Q: What is the target?
A: It is a tetratricopeptide repeat protein from the bacterium Saccharophagus degradans, and the sequence shown may be only one domain of it. Repeats of this family are helical and often mediate contacts between proteins.

Target sequence: MNNRIIFSVLLMLSSVCFAQSDFDRAEHLRMKKDYEEAIKHYYIAFESGSPEAAHWLGAFYYDGVGVPKNAAVAGAYFYAAANAGVVGSMVYLANMHISGNGVSKNCKKAEEWIRKFSNGSMPLAWVEQIADCKEKI

Q: What does the site look like?
A: It is mostly helical and mixes two characters. Aromatic and other nonpolar residues (F23, Y35, W56, A59, F60, V87, V91, Y92) lie among charged ones: acidic D24, E27, E52 and D63, basic R30 and K32. Loop residues V65 and V86 add nonpolar surface.

Q: What is the binder, and how are changes judged?
A: It is a nanobody, whose three CDR loops do most of the touching. Residues are numbered sequentially along each chain. Each variant modifies the best design so far, called the reference; a variant that is predicted to do better becomes the next reference, swaps included. Structures and outcomes alike are computed, not measured.

Starting binder: QVQLQESGGGLVQPGGSLRLSCAASGSTLLIMGIGWYRQVPGKERELVATIYSNDYTLFADSARGRFTISRGNAKNTVYLQMNNLKPEDTAVYYCWSRSYLSPTSETWGQGTQVTVSS

Folding the sequences together gives this model.
Amino acid sequence: MNNRIIFSVLLMLSSVCFAQSDFDRAEHLRMKKDYEEAIKHYYIAFESGSPEAAHWLGAFYYDGVGVPKNAAVAGAYFYAAANAGVVGSMVYLANMHISGNGVSKNCKKAEEWIRKFSNGSMPLAWVEQIADCKEKI
Amino acid sequence: QVQLQESGGGLVQPGGSLRLSCAASGSTLLIMGIGWYRQVPGKERELVATIYSNDYTLFADSARGRFTISRGNAKNTVYLQMNNLKPEDTAVYYCWSRSYLSPTSETWGQGTQVTVSS
Repeated sequence: MNNRIIFSVLLMLSSVCFAQSDFDRAEHLRMKKDYEEAIKHYYIAFESGSPEAAHWLGAFYYDGVGVPKNAAVAGAYFYAAANAGVVGSMVYLANMHISGNGVSKNCKKAEEWIRKFSNGSMPLAWVEQIADCKEKI
Repeated sequence: QVQLQESGGGLVQPGGSLRLSCAASGSTLLIMGIGWYRQVPGKERELVATIYSNDYTLFADSARGRFTISRGNAKNTVYLQMNNLKPEDTAVYYCWSRSYLSPTSETWGQGTQVTVSS
């Protein structure tokens, strides 16, 4: 085995370890309610490619946990996570587009997210909300 | 909300095995992670194993190589297979879940006692 192959594998493994390691550390800190420190590790995990970390950064900005509440910043993080397939972020974005909270009100965009996490269908729990959203445009 | 129902604890001799189960009900599509913590009286709960929605698994060092975590056919049940049990594994084992919609909280089961004693 030549040194270039070993070095490349070690670099790739190191990158994956850092992303998951920082996510796990953030989860541990969050459980201890050390939210400010948890956010630092979620941010490192996000920069290393963790879409779940993006989801939690979004949720913390959405509720103002460990940071001042900021729905627009939350929306940007939720979009990063949702575009990578995180169902929880799709649910947040659907609600945010229905209400115009942190993103523009956009009933069509909300419907698109709902159908994506529901395999193309419109669940009964969302039918009235989407209909109401469209009537207020 | 998610509700968790645990089973499978009991008394076992050192070197023995137990299988814990946790059945989740409610909004299970929104579970990001589900797994097991354990607690010895007077100590904080500690991670044993977690399985995430993408099937990635995480183990504490004390569990690695002896314990496995898996999903049942319906994916709403999670199993902890504990092999080569040692007296230091004696604890209350709690099923635990992490919902995407609950940034500051988690759901805990009632706990099941595991006792490893000769």

### P103V/T104I

Q: In CDR3, P103 packs against the target's W56, A59 and F60, while T104 sits against Y35 and V65. What happens when both become branched, nonpolar side chains?
A: This pair is expected to hurt binding badly, and the reference stays. The model finds no dependable placement for the variant, so its contacts can't be read, and nothing separates the two swaps.

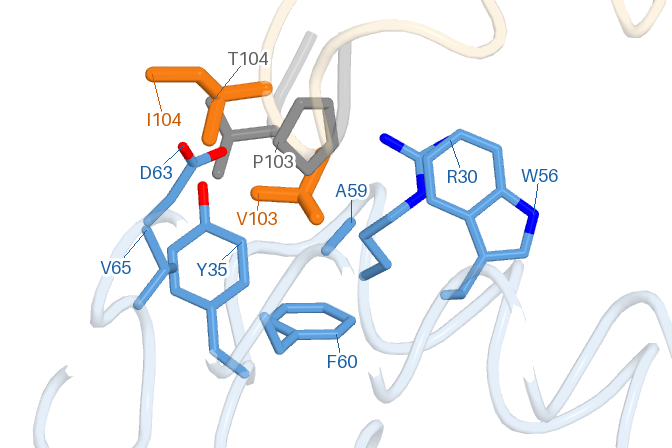
Close-up of P103V/T104I near target residues R30, Y35, W56, A59, F60, D63 and V65, with the old side chains gray, the new ones orange and the target's residues blue. The close-ups each come from a single predicted structure, whose polar contacts are dashed; the discussion ignores those that don't recur across predictions.

### L30G/L58I

Q: L30, in CDR1, only grazes the target's V87 and V91. L58, in CDR2, packs against D24. What do L30G and L58I do together?
A: The calculation strongly disfavors them, and the reference is unchanged. Again no trustworthy pose emerges. Glycine removes a whole nonpolar side chain while isoleucine is close to leucine, but the contacts don't show which swap matters.

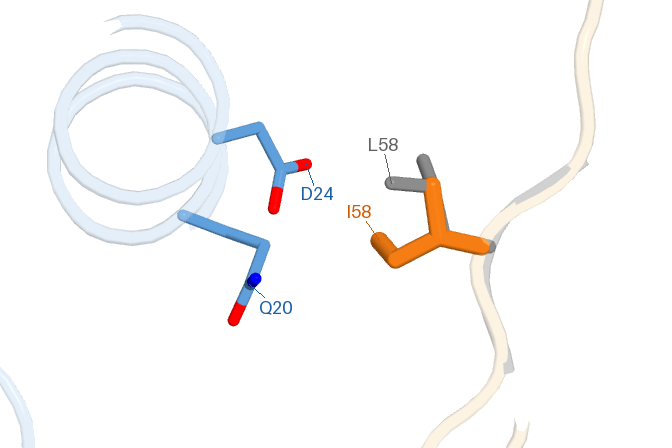
Close-up of L58I beside target residues Q20 and D24, with the variant laid onto the earlier design's pose.

### R98N/S105A

Q: R98, in CDR3, forms a salt bridge with the target's E27, hydrogen-bonds to Y42 and packs on E27, R30 and W56, despite the like charge of R30. Its neighbor S105 makes only slight contact with R30. What if they become N98 and A105?
A: Computed binding goes down sharply, so the reference holds. The new interface can't be modelled with confidence. Asparagine has no charge to pair with E27, a likely part of the loss, though S105A changes at the same time.

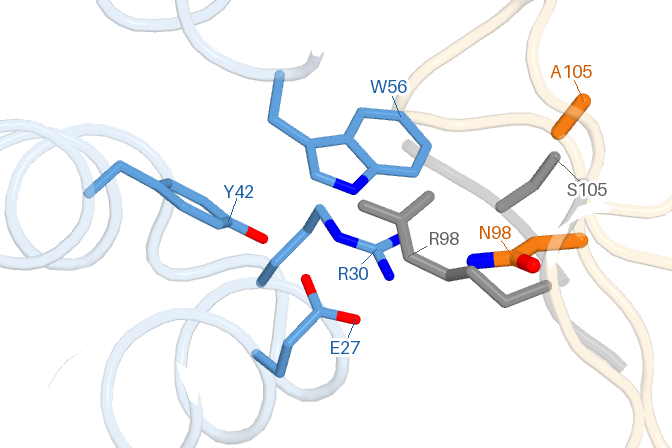
Close-up of R98N/S105A near target residues E27, R30, Y42 and W56.

### L30N/T104S

Q: L30 brushes V87 and V91; T104 packs on Y35 and V65. How does the design fare with a polar N30 and a smaller S104?
A: Predicted affinity decreases by a large margin, and the reference remains. With no reliable pose, the cause stays open. Both swaps reduce nonpolar surface facing nonpolar target residues, which may contribute.

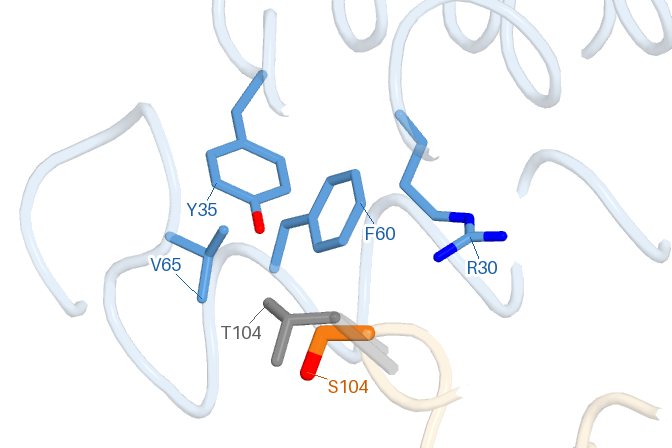
Close-up of T104S near target residues R30, Y35, F60 and V65, with the variant laid onto the earlier design's pose.

### L29N/L58R/R98E

Q: In CDR1, L29 packs on V87. In CDR2, L58 packs on D24. In CDR3, R98 pairs with E27, bonds to Y42 and packs on E27, R30 and W56. What follows from L29N, L58R and R98E?
A: The triple variant is predicted to bind far worse, leaving the reference in place. No pose is dependable. R98E puts a negative charge where the reference pairs a positive one with E27, so repulsion is a plausible factor, but three swaps share the result.

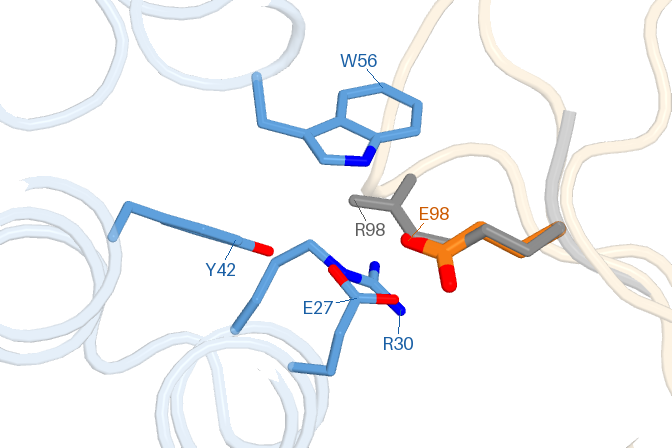
Close-up of R98E near target residues E27, R30, Y42 and W56, with the variant laid onto the earlier design's pose.

### Y52F/N54Q/L101I

Q: In CDR2, Y52 packs on F23 and N54 has no steady contact. In CDR3, L101 packs on V91 and Y92. Can F52, Q54 and I101 improve on that?
A: No; the calculation disfavors this variant, though less severely than those above. Q54 gains a hydrogen bond to the backbone of G85, and framework E44 a salt bridge with K32. But F52 and I101 keep only light contact with F23 and Y92, and M32 no longer packs on F23. The lost nonpolar packing probably outweighs the polar gains.

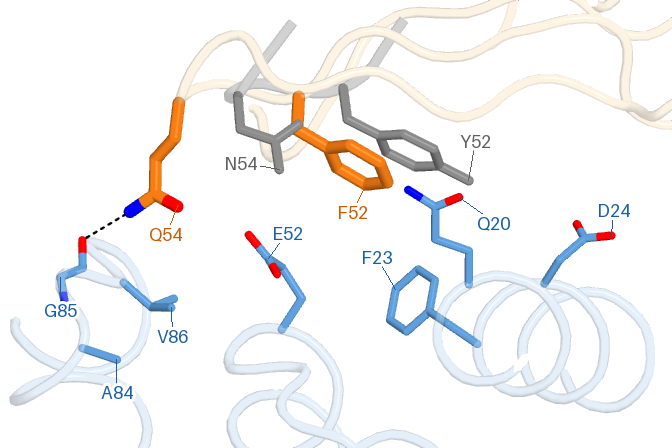
Close-up of Y52F/N54Q near target residues Q20, F23, D24, E52, A84, G85 and V86.

### M32W/P103E

Q: M32, in CDR1, packs on F23 and W56, and P103 on W56, A59 and F60. What if a bulky W32 joins a charged E103?
A: Binding is expected to suffer greatly, and the reference stands. No arrangement is modelled reliably. A negative charge suits the nonpolar surface around P103 poorly, and D63 is acidic too, but the larger W32 could equally be at fault.

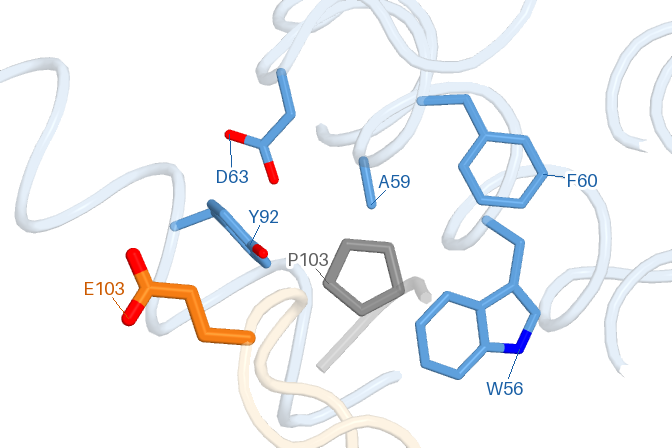
Close-up of P103E near target residues W56, A59, F60, D63 and Y92, with the variant laid onto the earlier design's pose.

### M32A/Y100W

Q: M32 still packs on F23 and W56. Y100, in CDR3, packs on H55, V86 and G88, and its backbone hydrogen-bonds to H55. What does trimming one to A32 and enlarging the other to W100 do?
A: This variant is favored by the calculation and becomes the reference. A32 still packs on W56, while W100 keeps the old contacts and adds E52 and W56. Elsewhere, Y52 bonds to E27 and N54 to E52. The larger aromatic surface of W100 likely helps, but M32A came with it.

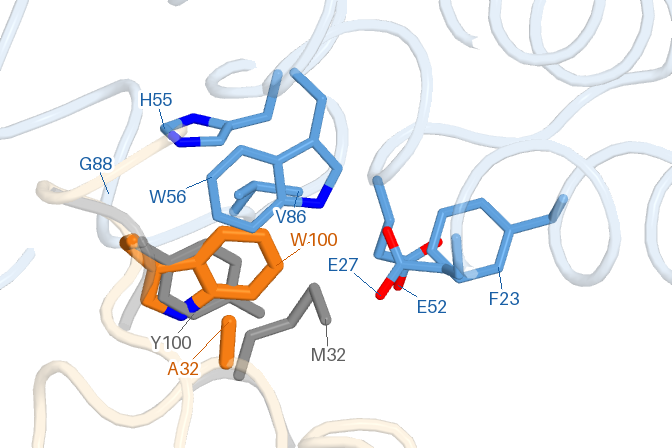
Close-up of M32A/Y100W near target residues F23, E27, E52, H55, W56, V86 and G88.

### L30N/A32Y

Q: The reference now has A32 on W56, with L30 still grazing V87 and V91. What do N30 and a large Y32 change?
A: Predicted affinity drops heavily, and the reference is kept. N30 has no steady contact; Y32 does pack on W56. Yet Y52 loses its packing on F23 and E27, and R98 its bond to Y42. The bulk of Y32 may disturb these neighbors, though L30N can't be excluded.

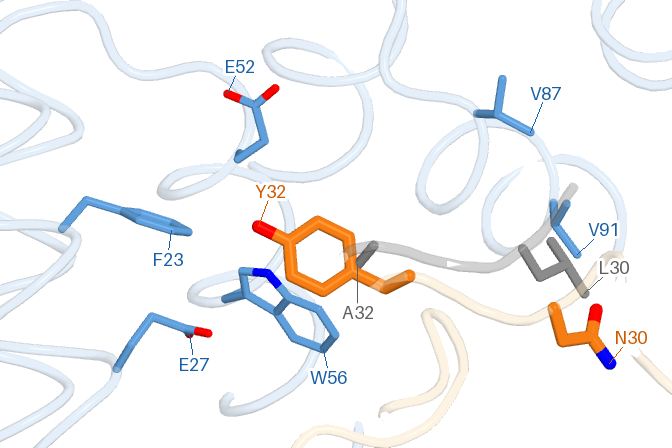
Close-up of L30N/A32Y near target residues F23, E27, E52, W56, V87 and V91.

### R98F/E106G

Q: R98 pairs with E27, bonds to Y42 and packs on R30 and W56. E106, also in CDR3, forms a salt bridge with R30 and packs on M31. Can F98 and G106 do without those charges?
A: The variant is predicted to bind worse, so the reference persists. F98 packs on R30, M31 and W56, but G106 touches nothing steadily. Both salt bridges are gone, the likeliest reason.

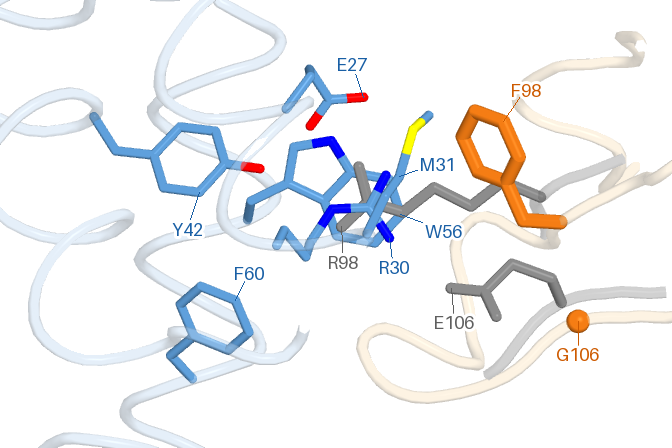
Close-up of R98F/E106G near target residues E27, R30, M31, Y42, W56 and F60.

### T28I/W100Y/T104V

Q: T28, in CDR1, has no steady contact. W100 packs on E52, H55, W56, V86 and G88, and T104 on Y35 and V65. What happens with I28, V104 and a return to Y100?
A: Computed binding goes down, and the reference keeps W100. I28 still touches nothing, and V104 keeps the same partners as T104. Y100 gains a hydrogen bond to E52 but loses W56, as does P103. Less aromatic contact is a reasonable explanation, not an isolated one.

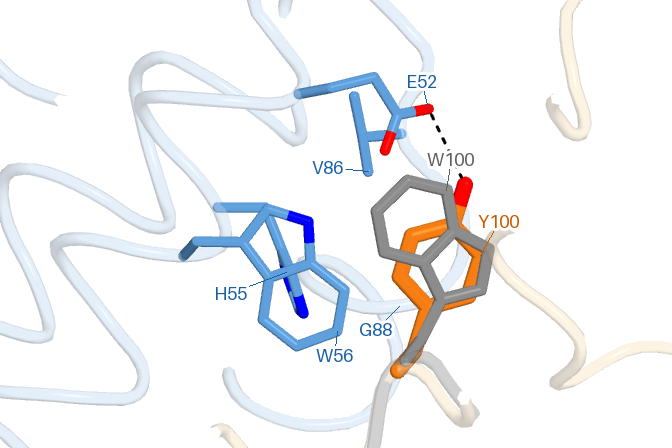
Close-up of W100Y near target residues E52, H55, W56, V86 and G88.

### Y56V/P103N

Q: In CDR2, Y56 packs on Q20 and D24 and hydrogen-bonds to D24. P103 packs on W56, A59 and F60. What do V56 and N103 offer instead?
A: This combination is expected to hurt, and the reference is retained. N103 gains hydrogen bonds to D63 and to the backbone of A59 but gives up W56; V56 keeps only Q20. Valine can't hydrogen-bond to D24 through its side chain, which may be part of the cost.

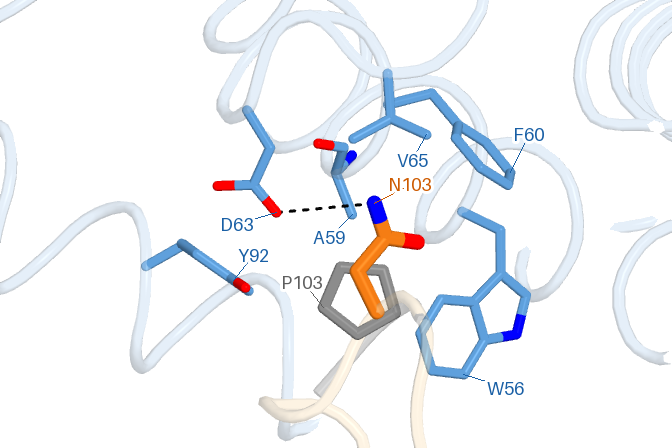
Close-up of P103N near target residues W56, A59, F60, D63, V65 and Y92.

### Y56R/L58I

Q: Y56 has its packing and hydrogen bond at D24, and L58 packs there too. What if they become a positively charged R56 and a branched I58?
A: The variant is predicted to bind better and becomes the reference. R56 forms a salt bridge with D24 and bonds to Q20, while I58 makes only slight contact with D24. Opposite charges plausibly account for the gain, even though Y52 loses its bond to E27.

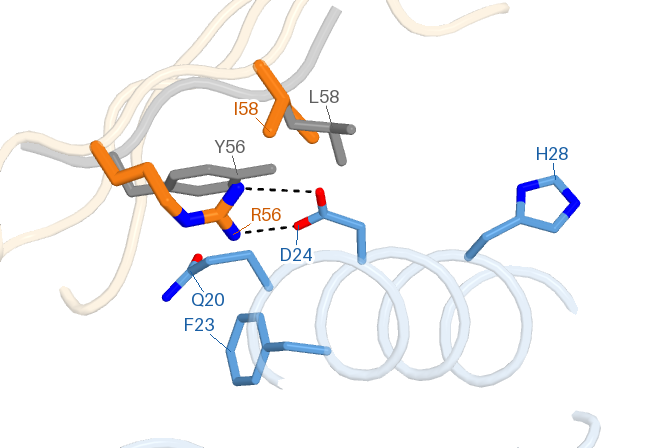
Close-up of Y56R/L58I near target residues Q20, F23, D24 and H28.

### T28V/I58N/E106D

Q: T28 touches nothing steadily, I58 grazes D24, and E106 pairs with R30 while packing on M31. What do V28, N58 and the shorter acid D106 do?
A: Predicted affinity increases, and all three swaps enter the reference. N58 packs on D24, and D106 keeps both the salt bridge and the packing. V28 gains no contact, and L29 loses V87. A polar side chain beside D24 may help, but no single swap can be credited.

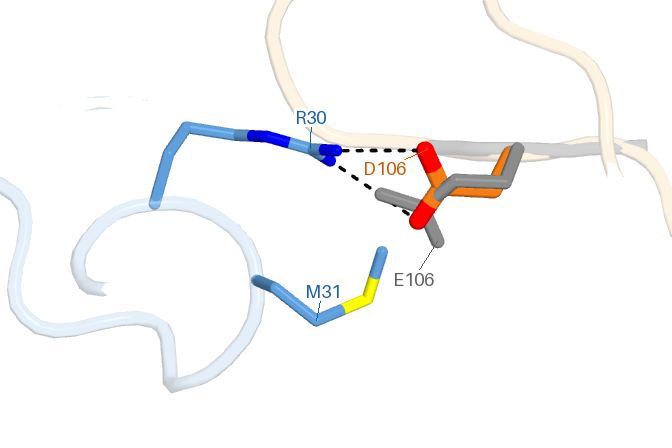
Close-up of E106D near target residues R30 and M31.

### R98M/P103M

Q: R98 holds E27, Y42, R30 and W56, and P103 packs on W56, A59 and F60. Can two flexible, nonpolar methionines replace them?
A: The calculation disfavors the pair strongly; the reference is untouched. M103 packs on A59, F60, D63 and V65, but M98 only skims E27 and R30. Packing by A32 on W56 and the salt bridge from E44 to K32 also vanish. Losing the charge at 98 probably matters.

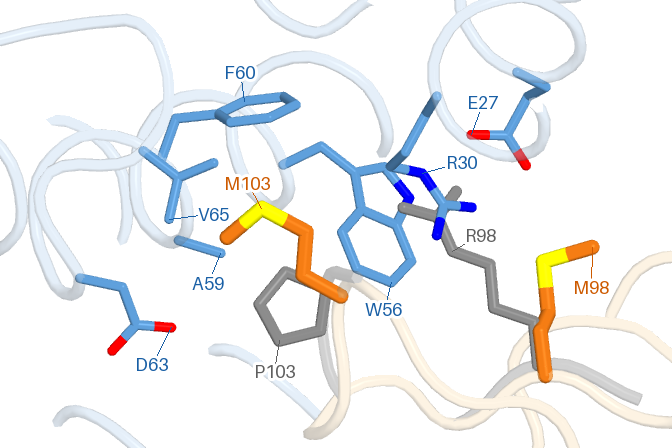
Close-up of R98M/P103M near target residues E27, R30, W56, A59, F60, D63 and V65.

### N58S/R98K/D106I

Q: N58 packs on D24, R98 keeps its several contacts, and D106 pairs with R30 and packs on M31. What if they become S58, K98 and I106?
A: Binding is predicted to be far worse, and the reference stays. K98 retains the salt bridge with E27 but not the packing on W56 or the bond to Y42. S58 hardly meets D24, and I106 still packs on M31 but can't pair with R30. Charge alone at 98 seems not to replace all that arginine does.

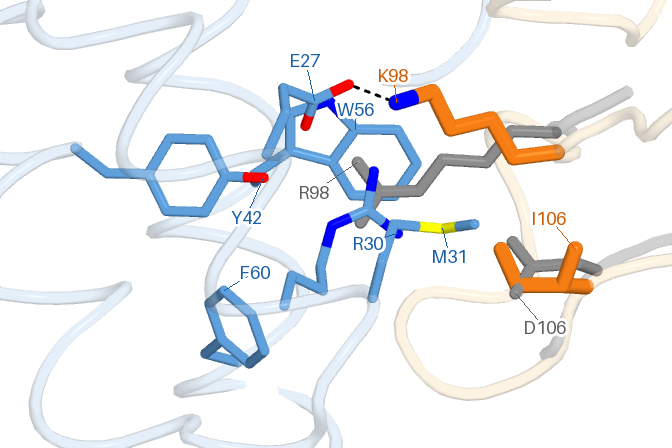
Close-up of R98K/D106I near target residues E27, R30, M31, Y42, W56 and F60.

### The best design

Q: Which design comes out best?
A: It is the reference carrying T28V/M32A/Y56R/L58N/Y100W/E106D relative to the start. It is predicted to bind far better than the starting binder, with a confidently modelled interface. Whether it binds in reality is unknown.

Final binder: QVQLQESGGGLVQPGGSLRLSCAASGSVLLIAGIGWYRQVPGKERELVATIYSNDRTNFADSARGRFTISRGNAKNTVYLQMNNLKPEDTAVYYCWSRSWLSPTSDTWGQGTQVTVSS

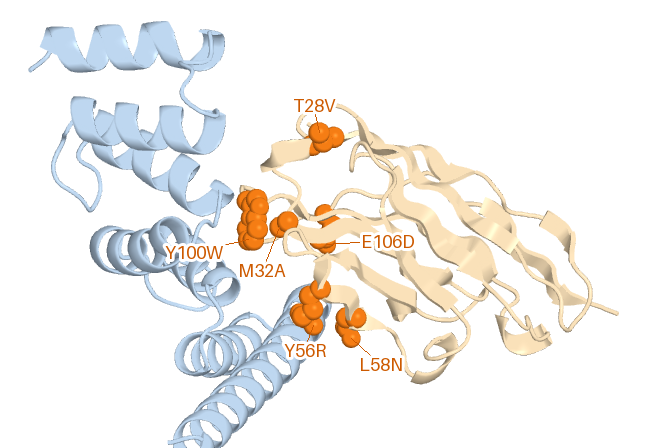
The whole final complex, with the target pale blue, the binder pale orange and the side chains that differ from the start as orange spheres.

### What this target wants from a binder

Q: Which positions carry the interface, and what does each need?
A: The predictions favor arginine at 98, where it meets E27, Y42, R30 and W56; N, E, F, M and K all appear in worse variants. They favor an acid at 106 to pair with R30, a large aromatic at 100, with W ahead of Y, and a positive charge at 56 facing D24. At 58, N appears in the best design, while I appears in both better and worse variants.

Q: What should be avoided?
A: The predictions speak against replacing P103, since V, E, N and M all appear in losing variants, and against large aromatics at 32, where small A32 is in the best design. Swaps at L30 and T104 also accompany only losses, though V104 keeps its contacts. New hydrogen bonds don't reliably make up for lost packing. Every variant combines swaps, so these are leanings for each position, not proofs.